User: The target is Nlp, a DNA-binding transcriptional regulator from Candidatus Accumulibacter: MEPADIQCALKKARTSQAEIARKLGVSPTTVTYVVTGKSTSRRIATAIAAATGLTLDVLWPGRYSTPKETA

The starting nanobody is: EVQLVESGGGLVQPGGSLRLSCTTSTSILSLDSMGWYRQAPGKQRELVASISKGGTTYYADSMKGRFTISRDNARNTVFLEMNNLTTEDTAVYYCNAEKSRSIYDIEDYWGQGTQVTVSS

Modelled complex:
Amino acid sequence: MEPADIQCALKKARTSQAEIARKLGVSPTTVTYVVTGKSTSRRIATAIAAATGLTLDVLWPGRYSTPKETA
Amino acid sequence: EVQLVESGGGLVQPGGSLRLSCTTSTSILSLDSMGWYRQAPGKQRELVASISKGGTTYYADSMKGRFTISRDNARNTVFLEMNNLTTEDTAVYYCNAEKSRSIYDIEDYWGQGTQVTVSS
């Protein structure tokens, strides 16, 4: 999803990036970086997914898959 | 490197309680957050609860009122108290820590997981 679409989904869920930041005890800037894909945080991304009712793969395709060890 | 060791999992009856512990090899205050995830067979790993460096707690909506996250900074330990458990809470529970290397790079650290089984 594009960042604007993610922000719209949060608004439809009656929350915001600032509300997610307050709930998790992180800065709003950090949440913005995760939304725009500039940074990764499974904790922040999972909270957004829960708030919007969407999956991590829908929100950020391929960014939060289960890690596998490579040789 | 941050090492995480979980304990406290096991078999419990529906309506029962368990207390999970996770001890870190580094100071909890050097981490941005610690928390608990769980993964049931065939499901994605989901966030259960977290506690930030500043002490702010977060709970997934489905766990609210039943689960409590707390910490003991002196012992570098985070706890998850789980009450009124149901069979739907059966999963492997993973301790997680986040540590910032930069504003663009936040690393996840995971424990090996502890099995929680709720069965009559």
């Amino acid at each position: 999803m594009e960042p604007a679409d993610i922000q719209c989904a949060l608004k439809k869920a009656r929350t915001s990036q600032a509300e997610i930041a307050r709930k998790l005890g992180v800065s709003p800037t950090t949440v913005t970086y995760v939304v725009t894909g500039k940074s990764t945080s499974r904790r922040i991304a999972t909270a957004i997914a829960a708030a919007t009712g969407l999956t991590l793969d829908v929100l950020w395709p391929g960014r939060y898959s289960t890690p596998k060890e490579t040789a | 490197e941050v090492q995480l060791v979980e304990s406290g999992g096991g078999l419990v009856q529906p309506g029962g309680s368990l207390r999970l512990s996770c001890t870190t090899s580094t100071s909890i205050l050097s981490l941005d957050s610690m928390g608990w995830y769980r993964q049931a067979p065939g499901k994605q790993r989901e966030l259960v609860a977290s506690i930030s460096k500043g002490g702010t707690t977060y709970y997934a909506d489905s766990m609210k009122g039943r689960f409590t996250i707390s910490r003991d900074n002196a012992r570098n330990t985070v706890f998850l108290e789980m009450n009124n458990l149901t069979t739907e809470d059966t999963a492997v529970y993973y301790c997680n820590a986040e540590k910032s290397r930069s504003i663009y790079d936040i690393e996840d650290y995971w424990g090996q997981g502890t099995q929680v089984t709720v069965s009559s």

How does it sit on the target?

Advisor: It centres on two helical target arginines. With each chain numbered sequentially, the binder's Ser33, Ser50 and Glu98 surround target Arg43, while its Tyr37, Asp108 and Trp110 meet Arg42. CDR2 lies against target Leu24 and Gly25, framework Leu47 against target Thr46, and CDR3's Ile103 and Tyr104 against target Tyr33. All structures and binding outcomes here are computed, not measured.

User: What does the binder substitution Asp108Glu do?

Advisor: The model makes this mutant far more likely to bind, and it becomes the running best. In CDR3, Asp108 forms a salt bridge with target Arg42. Glu keeps it and also packs against the arginine, plausibly thanks to its extra methylene. Target Arg43 trades hydrogen bonds from binder Ser33 and Tyr37 for ones from Ser50 and the Thr56 backbone, and loses its salt bridge to Glu98. Binder Arg45 now meets target Thr66.

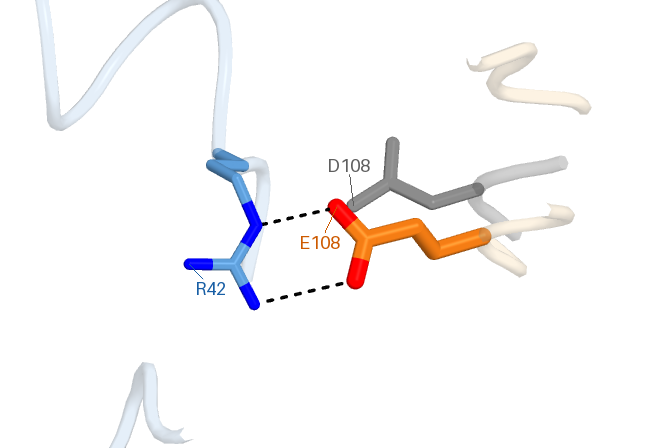
Asp108Glu beside target Arg42, with the old side chain gray, the new one orange and target residues blue. Each close-up shows one of several predicted models, with close polar atoms joined by dashes; only those that persist from model to model count as bonds in the text.

User: What about Ser50Gly + Ile106Met + Glu108Ser?

Advisor: Binding is far less likely, by the model, which finds no reliable placement for this mutant. Gly removes the Ser50 hydroxyl beside target Arg43, and Ser removes the charge that pairs with Arg42. Ile106 only grazes the target to begin with. Weakening both arginine sites could explain the drop, though the substitutions are not separated.

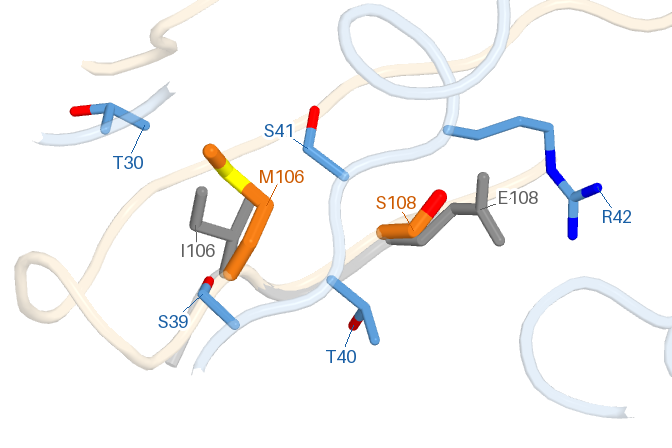
Ile106Met and Glu108Ser laid onto the earlier pose, near target Thr30, Ser39, Thr40, Ser41 and Arg42.

User: And Thr57Ser + Glu98Pro + Ile103Pro?

Advisor: Predicted binding becomes much less likely, with no dependable pose. In the running best, Glu98 hydrogen-bonds to target Ser41 and the backbone of Arg42 and Arg43, Ile103 rests on target Tyr33, and Thr57 brushes Lys23. Proline cannot replace the carboxylate, and two prolines may distort CDR3, but the blame cannot be divided.

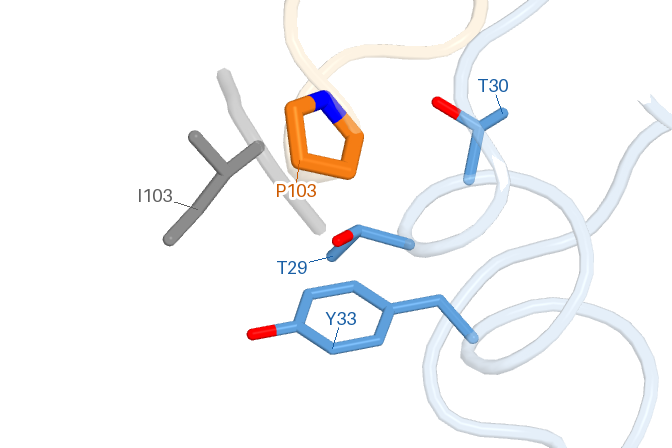
Ile103Pro near target Thr29, Thr30 and Tyr33.

User: How does Ser33Ala + Thr56Ser + Ile106Leu fare?

Advisor: It is far less likely to bind, by the model. Ala33 still touches target Arg43, and Leu106 settles against Thr40. Ser56, however, loosens from target Leu24 and Gly25, and Arg43 loses its hydrogen bonds to binder positions 50 and 56. Glu98 regains its salt bridge, but that apparently does not make up for a slacker CDR2.

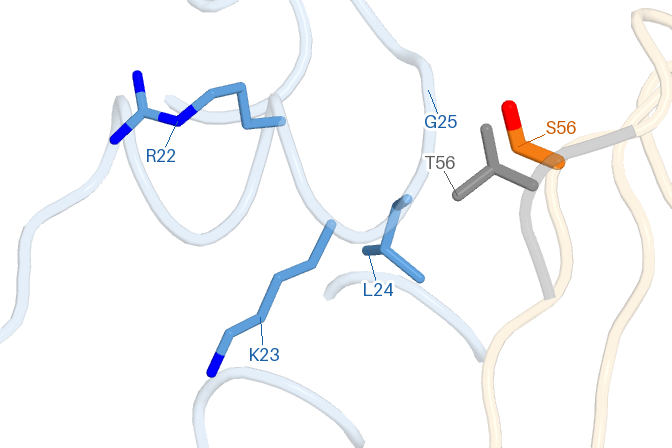
Thr56Ser beside target Arg22, Lys23, Leu24 and Gly25.

User: What happens with Ser33Pro + Tyr58Lys + Ile106Leu?

Advisor: The modelled chance of binding falls steeply, and no trustworthy pose emerges. Proline constrains CDR1 where Ser33 meets target Arg43. Lysine replaces a ring lying on target Leu24 and Ala47, bringing positive charge near Lys23. Either could hurt, as could the change at the lightly engaged Ile106.

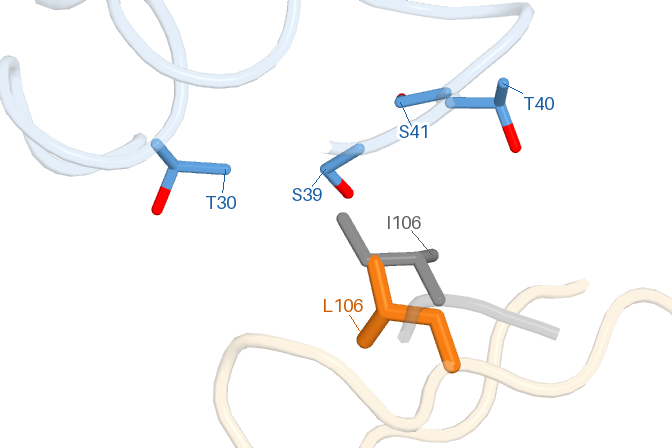
Ile106Leu laid onto the earlier pose, near target Thr30, Ser39, Thr40 and Ser41.

User: What does Glu108Gly do alone?

Advisor: The mutant is less likely to bind, by the model. Glycine makes no lasting target contact, so both the salt bridge and the packing against target Arg42 disappear. This isolates the glutamate side chain as a contributor.

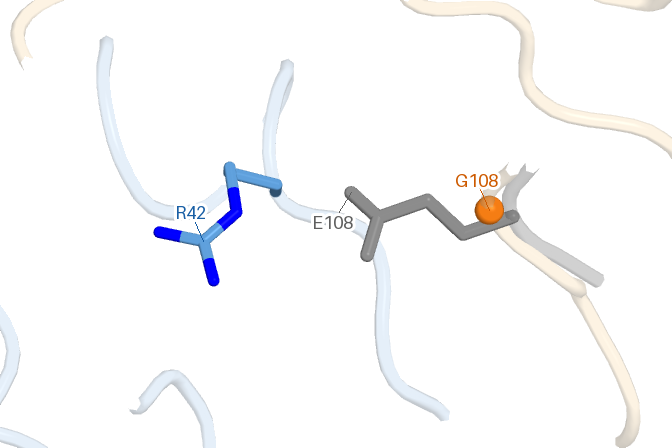
Glu108Gly beside target Arg42.

User: And Tyr58Ile?

Advisor: The model rates binding as less likely. In CDR2, Tyr58 spans target Leu24 and Ala47, whereas the shorter, branched isoleucine reaches only Leu24. Being hydrophobic does not seem to be enough here.

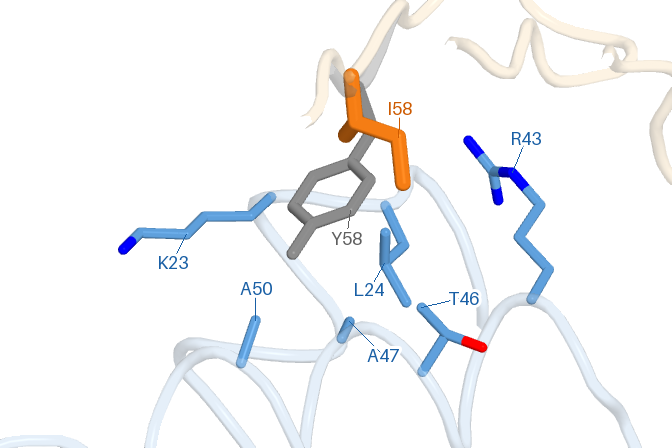
Tyr58Ile among target Lys23, Leu24, Arg43, Thr46, Ala47 and Ala50.

User: What about Tyr58Asp?

Advisor: Predicted odds of binding are about unchanged, so the running best keeps Tyr58. Aspartate also gives up target Ala47 and retains Leu24, but it adds a salt bridge to Lys23. The charge pair may offset the lost ring.

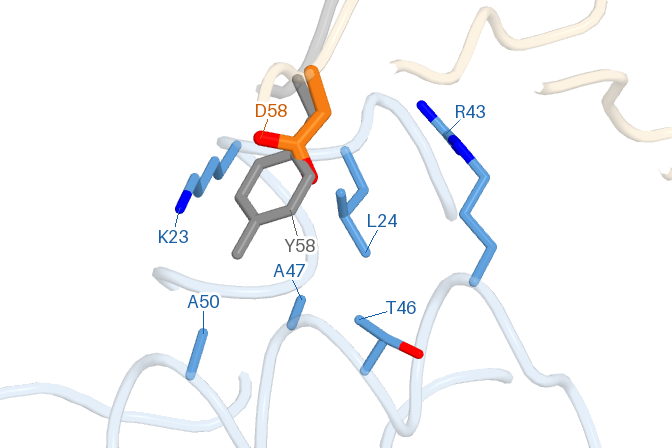
Tyr58Asp among target Lys23, Leu24, Arg43, Thr46, Ala47 and Ala50.

User: How about Ser33Gly + Thr56Ser + Tyr58His?

Advisor: This one is much less likely to bind, by the model. Gly33 scarcely reaches target Arg43, Ser56 slips from Leu24 and Gly25, and His58 keeps Leu24 without Ala47. Arg43 loses its hydrogen bonds to binder positions 50 and 56, turning to Asp32, Tyr37 and Glu98. All three side chains shrink, so thinner packing is a reasonable joint explanation.

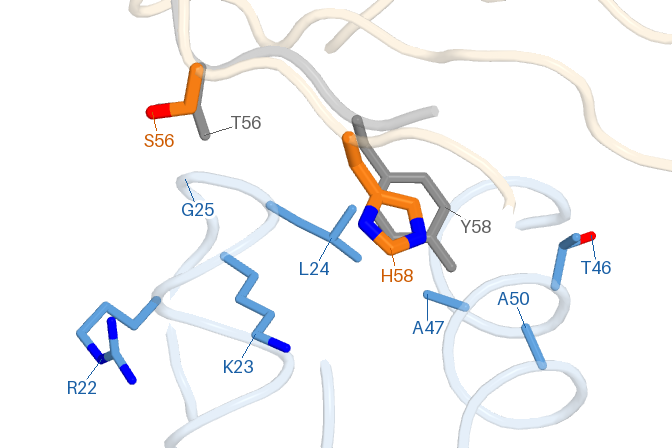
Tyr58His and Thr56Ser near target Arg22, Lys23, Leu24, Gly25, Thr46, Ala47 and Ala50.

User: What does Thr56Val do?

Advisor: By the model, it is about as likely to bind, and Thr56 stays. Valine has threonine's branched shape and preserves both the packing on target Leu24 and Gly25 and the backbone hydrogen bond to Arg43. That suggests shape matters here and the hydroxyl is dispensable.

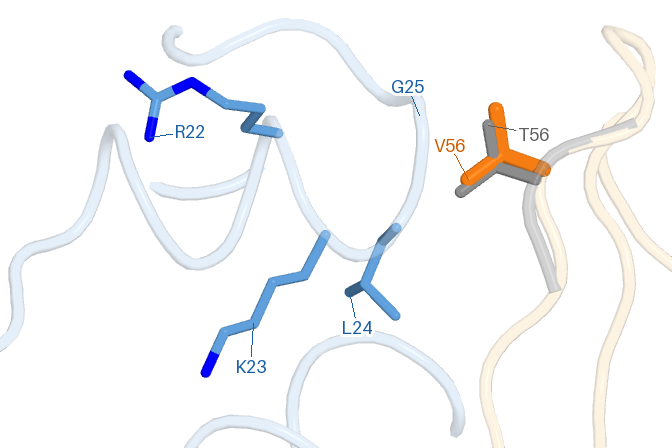
Thr56Val beside target Arg22, Lys23, Leu24 and Gly25.

User: And Lys99Leu + Ile103Arg + Glu108Asp?

Advisor: The combination lowers the predicted likelihood of binding. Position 99 has no stable target contact either way, and Arg103 lies on target Tyr33 as isoleucine does. Asp108 hardly reaches Arg42, and the bonds around Arg43 return to the starting arrangement. Undoing Asp108Glu is the natural suspect, although it is not isolated here.

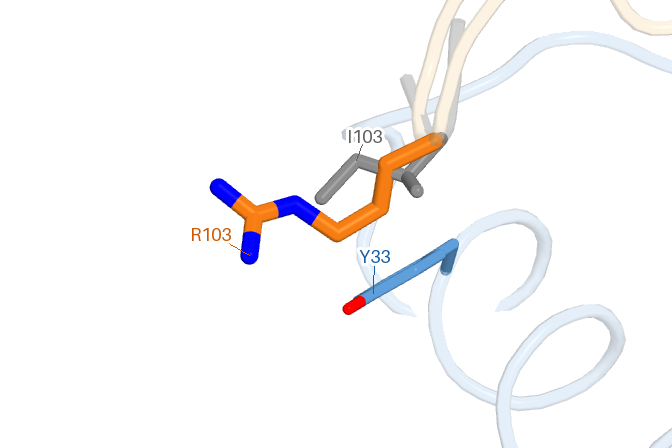
Ile103Arg beside target Tyr33.

User: What about Tyr58Leu?

Advisor: Binding is less likely, by the model. Leucine keeps tyrosine's contacts with target Leu24 and Ala47. Elsewhere, binder Thr56 loses target Gly25 and Tyr104 gains a hydrogen bond to target Tyr33. These small shifts do not clearly explain the decline.

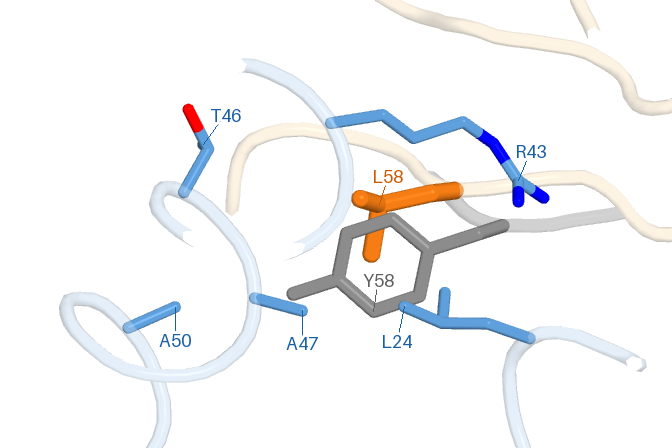
Tyr58Leu among target Leu24, Arg43, Thr46, Ala47 and Ala50.

User: How does Ser50Lys fare?

Advisor: The model finds it far less likely to bind and cannot place it with any certainty. The small Ser50 sits against target Arg43 and hydrogen-bonds to it. A long, positive lysine probably both crowds and repels that arginine.

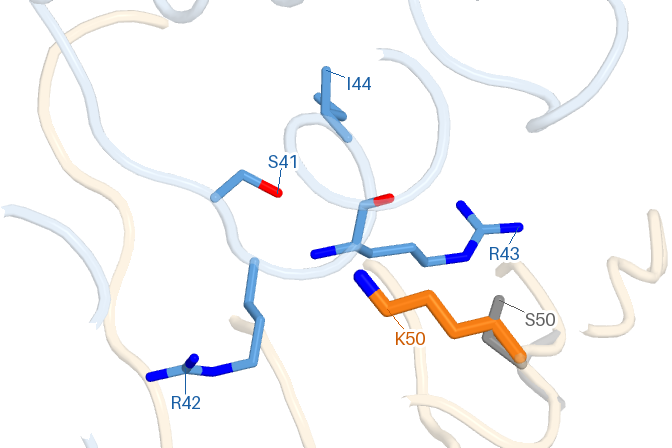
Ser50Lys laid onto the earlier pose, near target Ser41, Arg42, Arg43 and Ile44.

User: And Ser102Gly?

Advisor: This mutant is more likely to bind, by the model, and is carried forward as the running best. Neither residue holds a contact with the target, so contacts do not explain the gain. Glycine may let CDR3 adopt a more comfortable backbone shape.

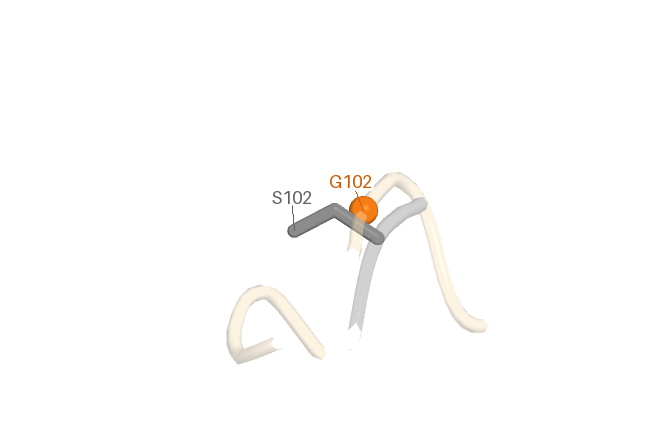
Ser102Gly, with no target residue close enough to be drawn.

User: What happens with Ile28Leu + Tyr58Asp + Ile103Arg?

Advisor: Predicted binding becomes more likely, and all three join the running best. Asp58 trades target Ala47 for the Lys23 salt bridge while keeping Leu24. Arg103 only skims target Tyr33, where isoleucine packs, and position 28 in CDR1 remains off the interface. Tyr58Asp alone is neutral in the earlier background, so no single substitution can take the credit.

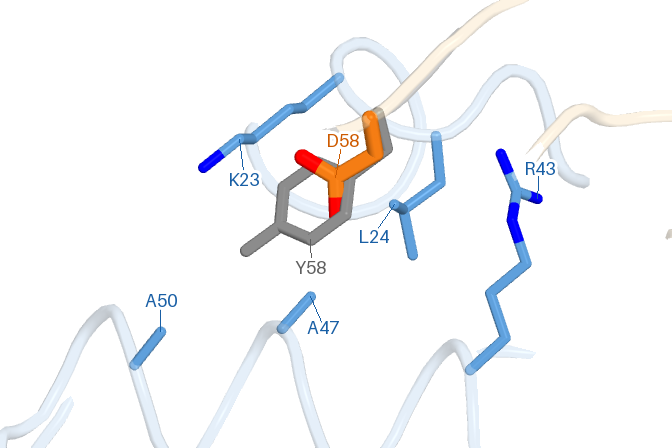
Tyr58Asp among target Lys23, Leu24, Arg43, Ala47 and Ala50.

User: What does Ile106Leu do by itself?

Advisor: It makes binding less likely, by the model. Ile106 lightly touches target Thr30 and the loop from Ser39 to Ser41, while leucine presses on Ser41. Closer contact brings no benefit, perhaps because binder Glu98 also uses that serine, or because the different branching alters CDR3.

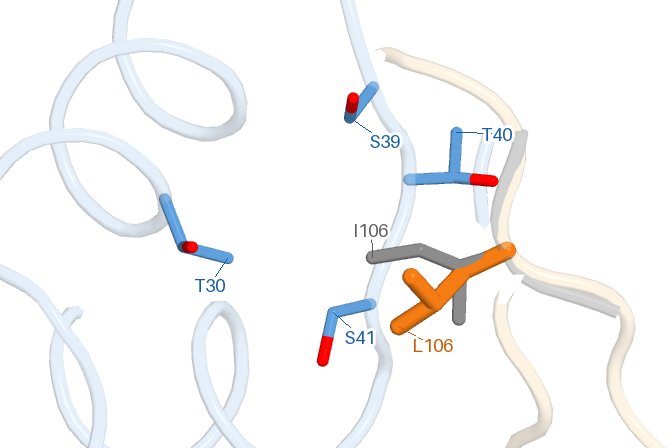
Ile106Leu near target Thr30, Ser39, Thr40 and Ser41.

User: And Glu108Ile?

Advisor: The predicted chance of binding drops sharply, leaving no credible pose. Isoleucine cannot form glutamate's salt bridge with target Arg42, and it would put a branched hydrocarbon beside that charge. As with glycine, this points to a need for the acid.

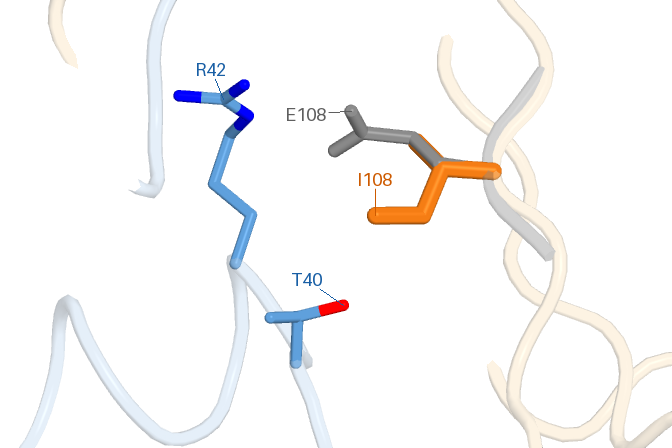
Glu108Ile laid onto the earlier pose, near target Thr40 and Arg42.

User: What about Asp58Met?

Advisor: By the model, the mutant is far less likely to bind. Methionine touches target Leu24, Arg43 and Ala47 but gives up the salt bridge to Lys23. Together with the isoleucine and leucine results, this suggests that purely nonpolar side chains suit this spot poorly, even when they pack.

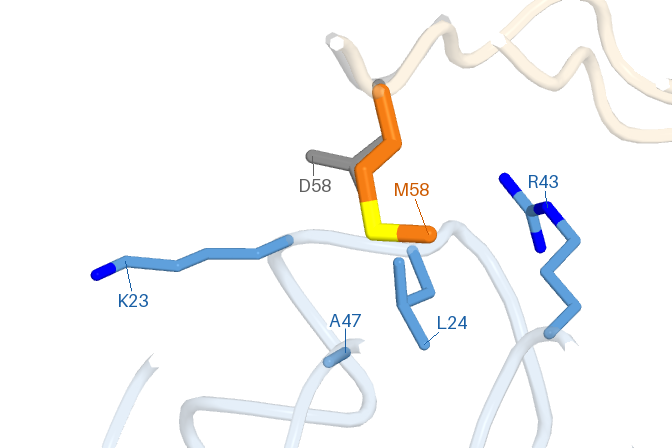
Asp58Met among target Lys23, Leu24, Arg43 and Ala47.

User: Which design is best overall?

Advisor: The one carrying Ile28Leu + Tyr58Asp + Ser102Gly + Ile103Arg + Asp108Glu, which the model finds far more likely to bind than the start: EVQLVESGGGLVQPGGSLRLSCTTSTSLLSLDSMGWYRQAPGKQRELVASISKGGTTDYADSMKGRFTISRDNARNTVFLEMNNLTTEDTAVYYCNAEKSRGRYDIEEYWGQGTQVTVSS

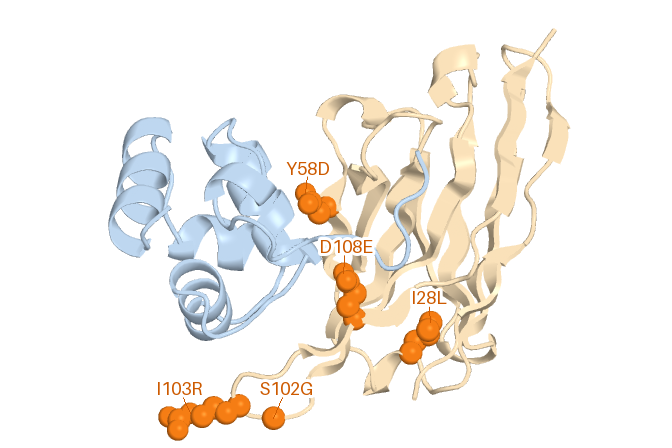
The whole final complex, with the target pale blue, the binder pale orange and the side chains that differ from the start as orange spheres.

User: What does this target want from a binder?

Advisor: The predictions favor acidic and small polar partners for its basic residues. Target Arg42 is best served by glutamate at binder position 108, with Tyr37 and Trp110 packed alongside. Target Arg43 suits a small hydrogen-bonding residue, Ser50, with Ser33 nearby, while Glu98 holds target Ser41 and the adjoining backbone.

At target Lys23, Leu24 and Gly25, the model prefers a branched threonine or valine at binder position 56, and aspartate or tyrosine at 58. In CDR3 it favors Gly102 and Ile106, with Tyr104 lying on target Tyr33 and Lys38.

The predictions argue against lysine at 50, shortening or removing the acid at 108, aliphatic residues or methionine at 58, and leucine at 106. Serine at 56 and prolines at the interface also look unfavorable, though they appear only in combinations.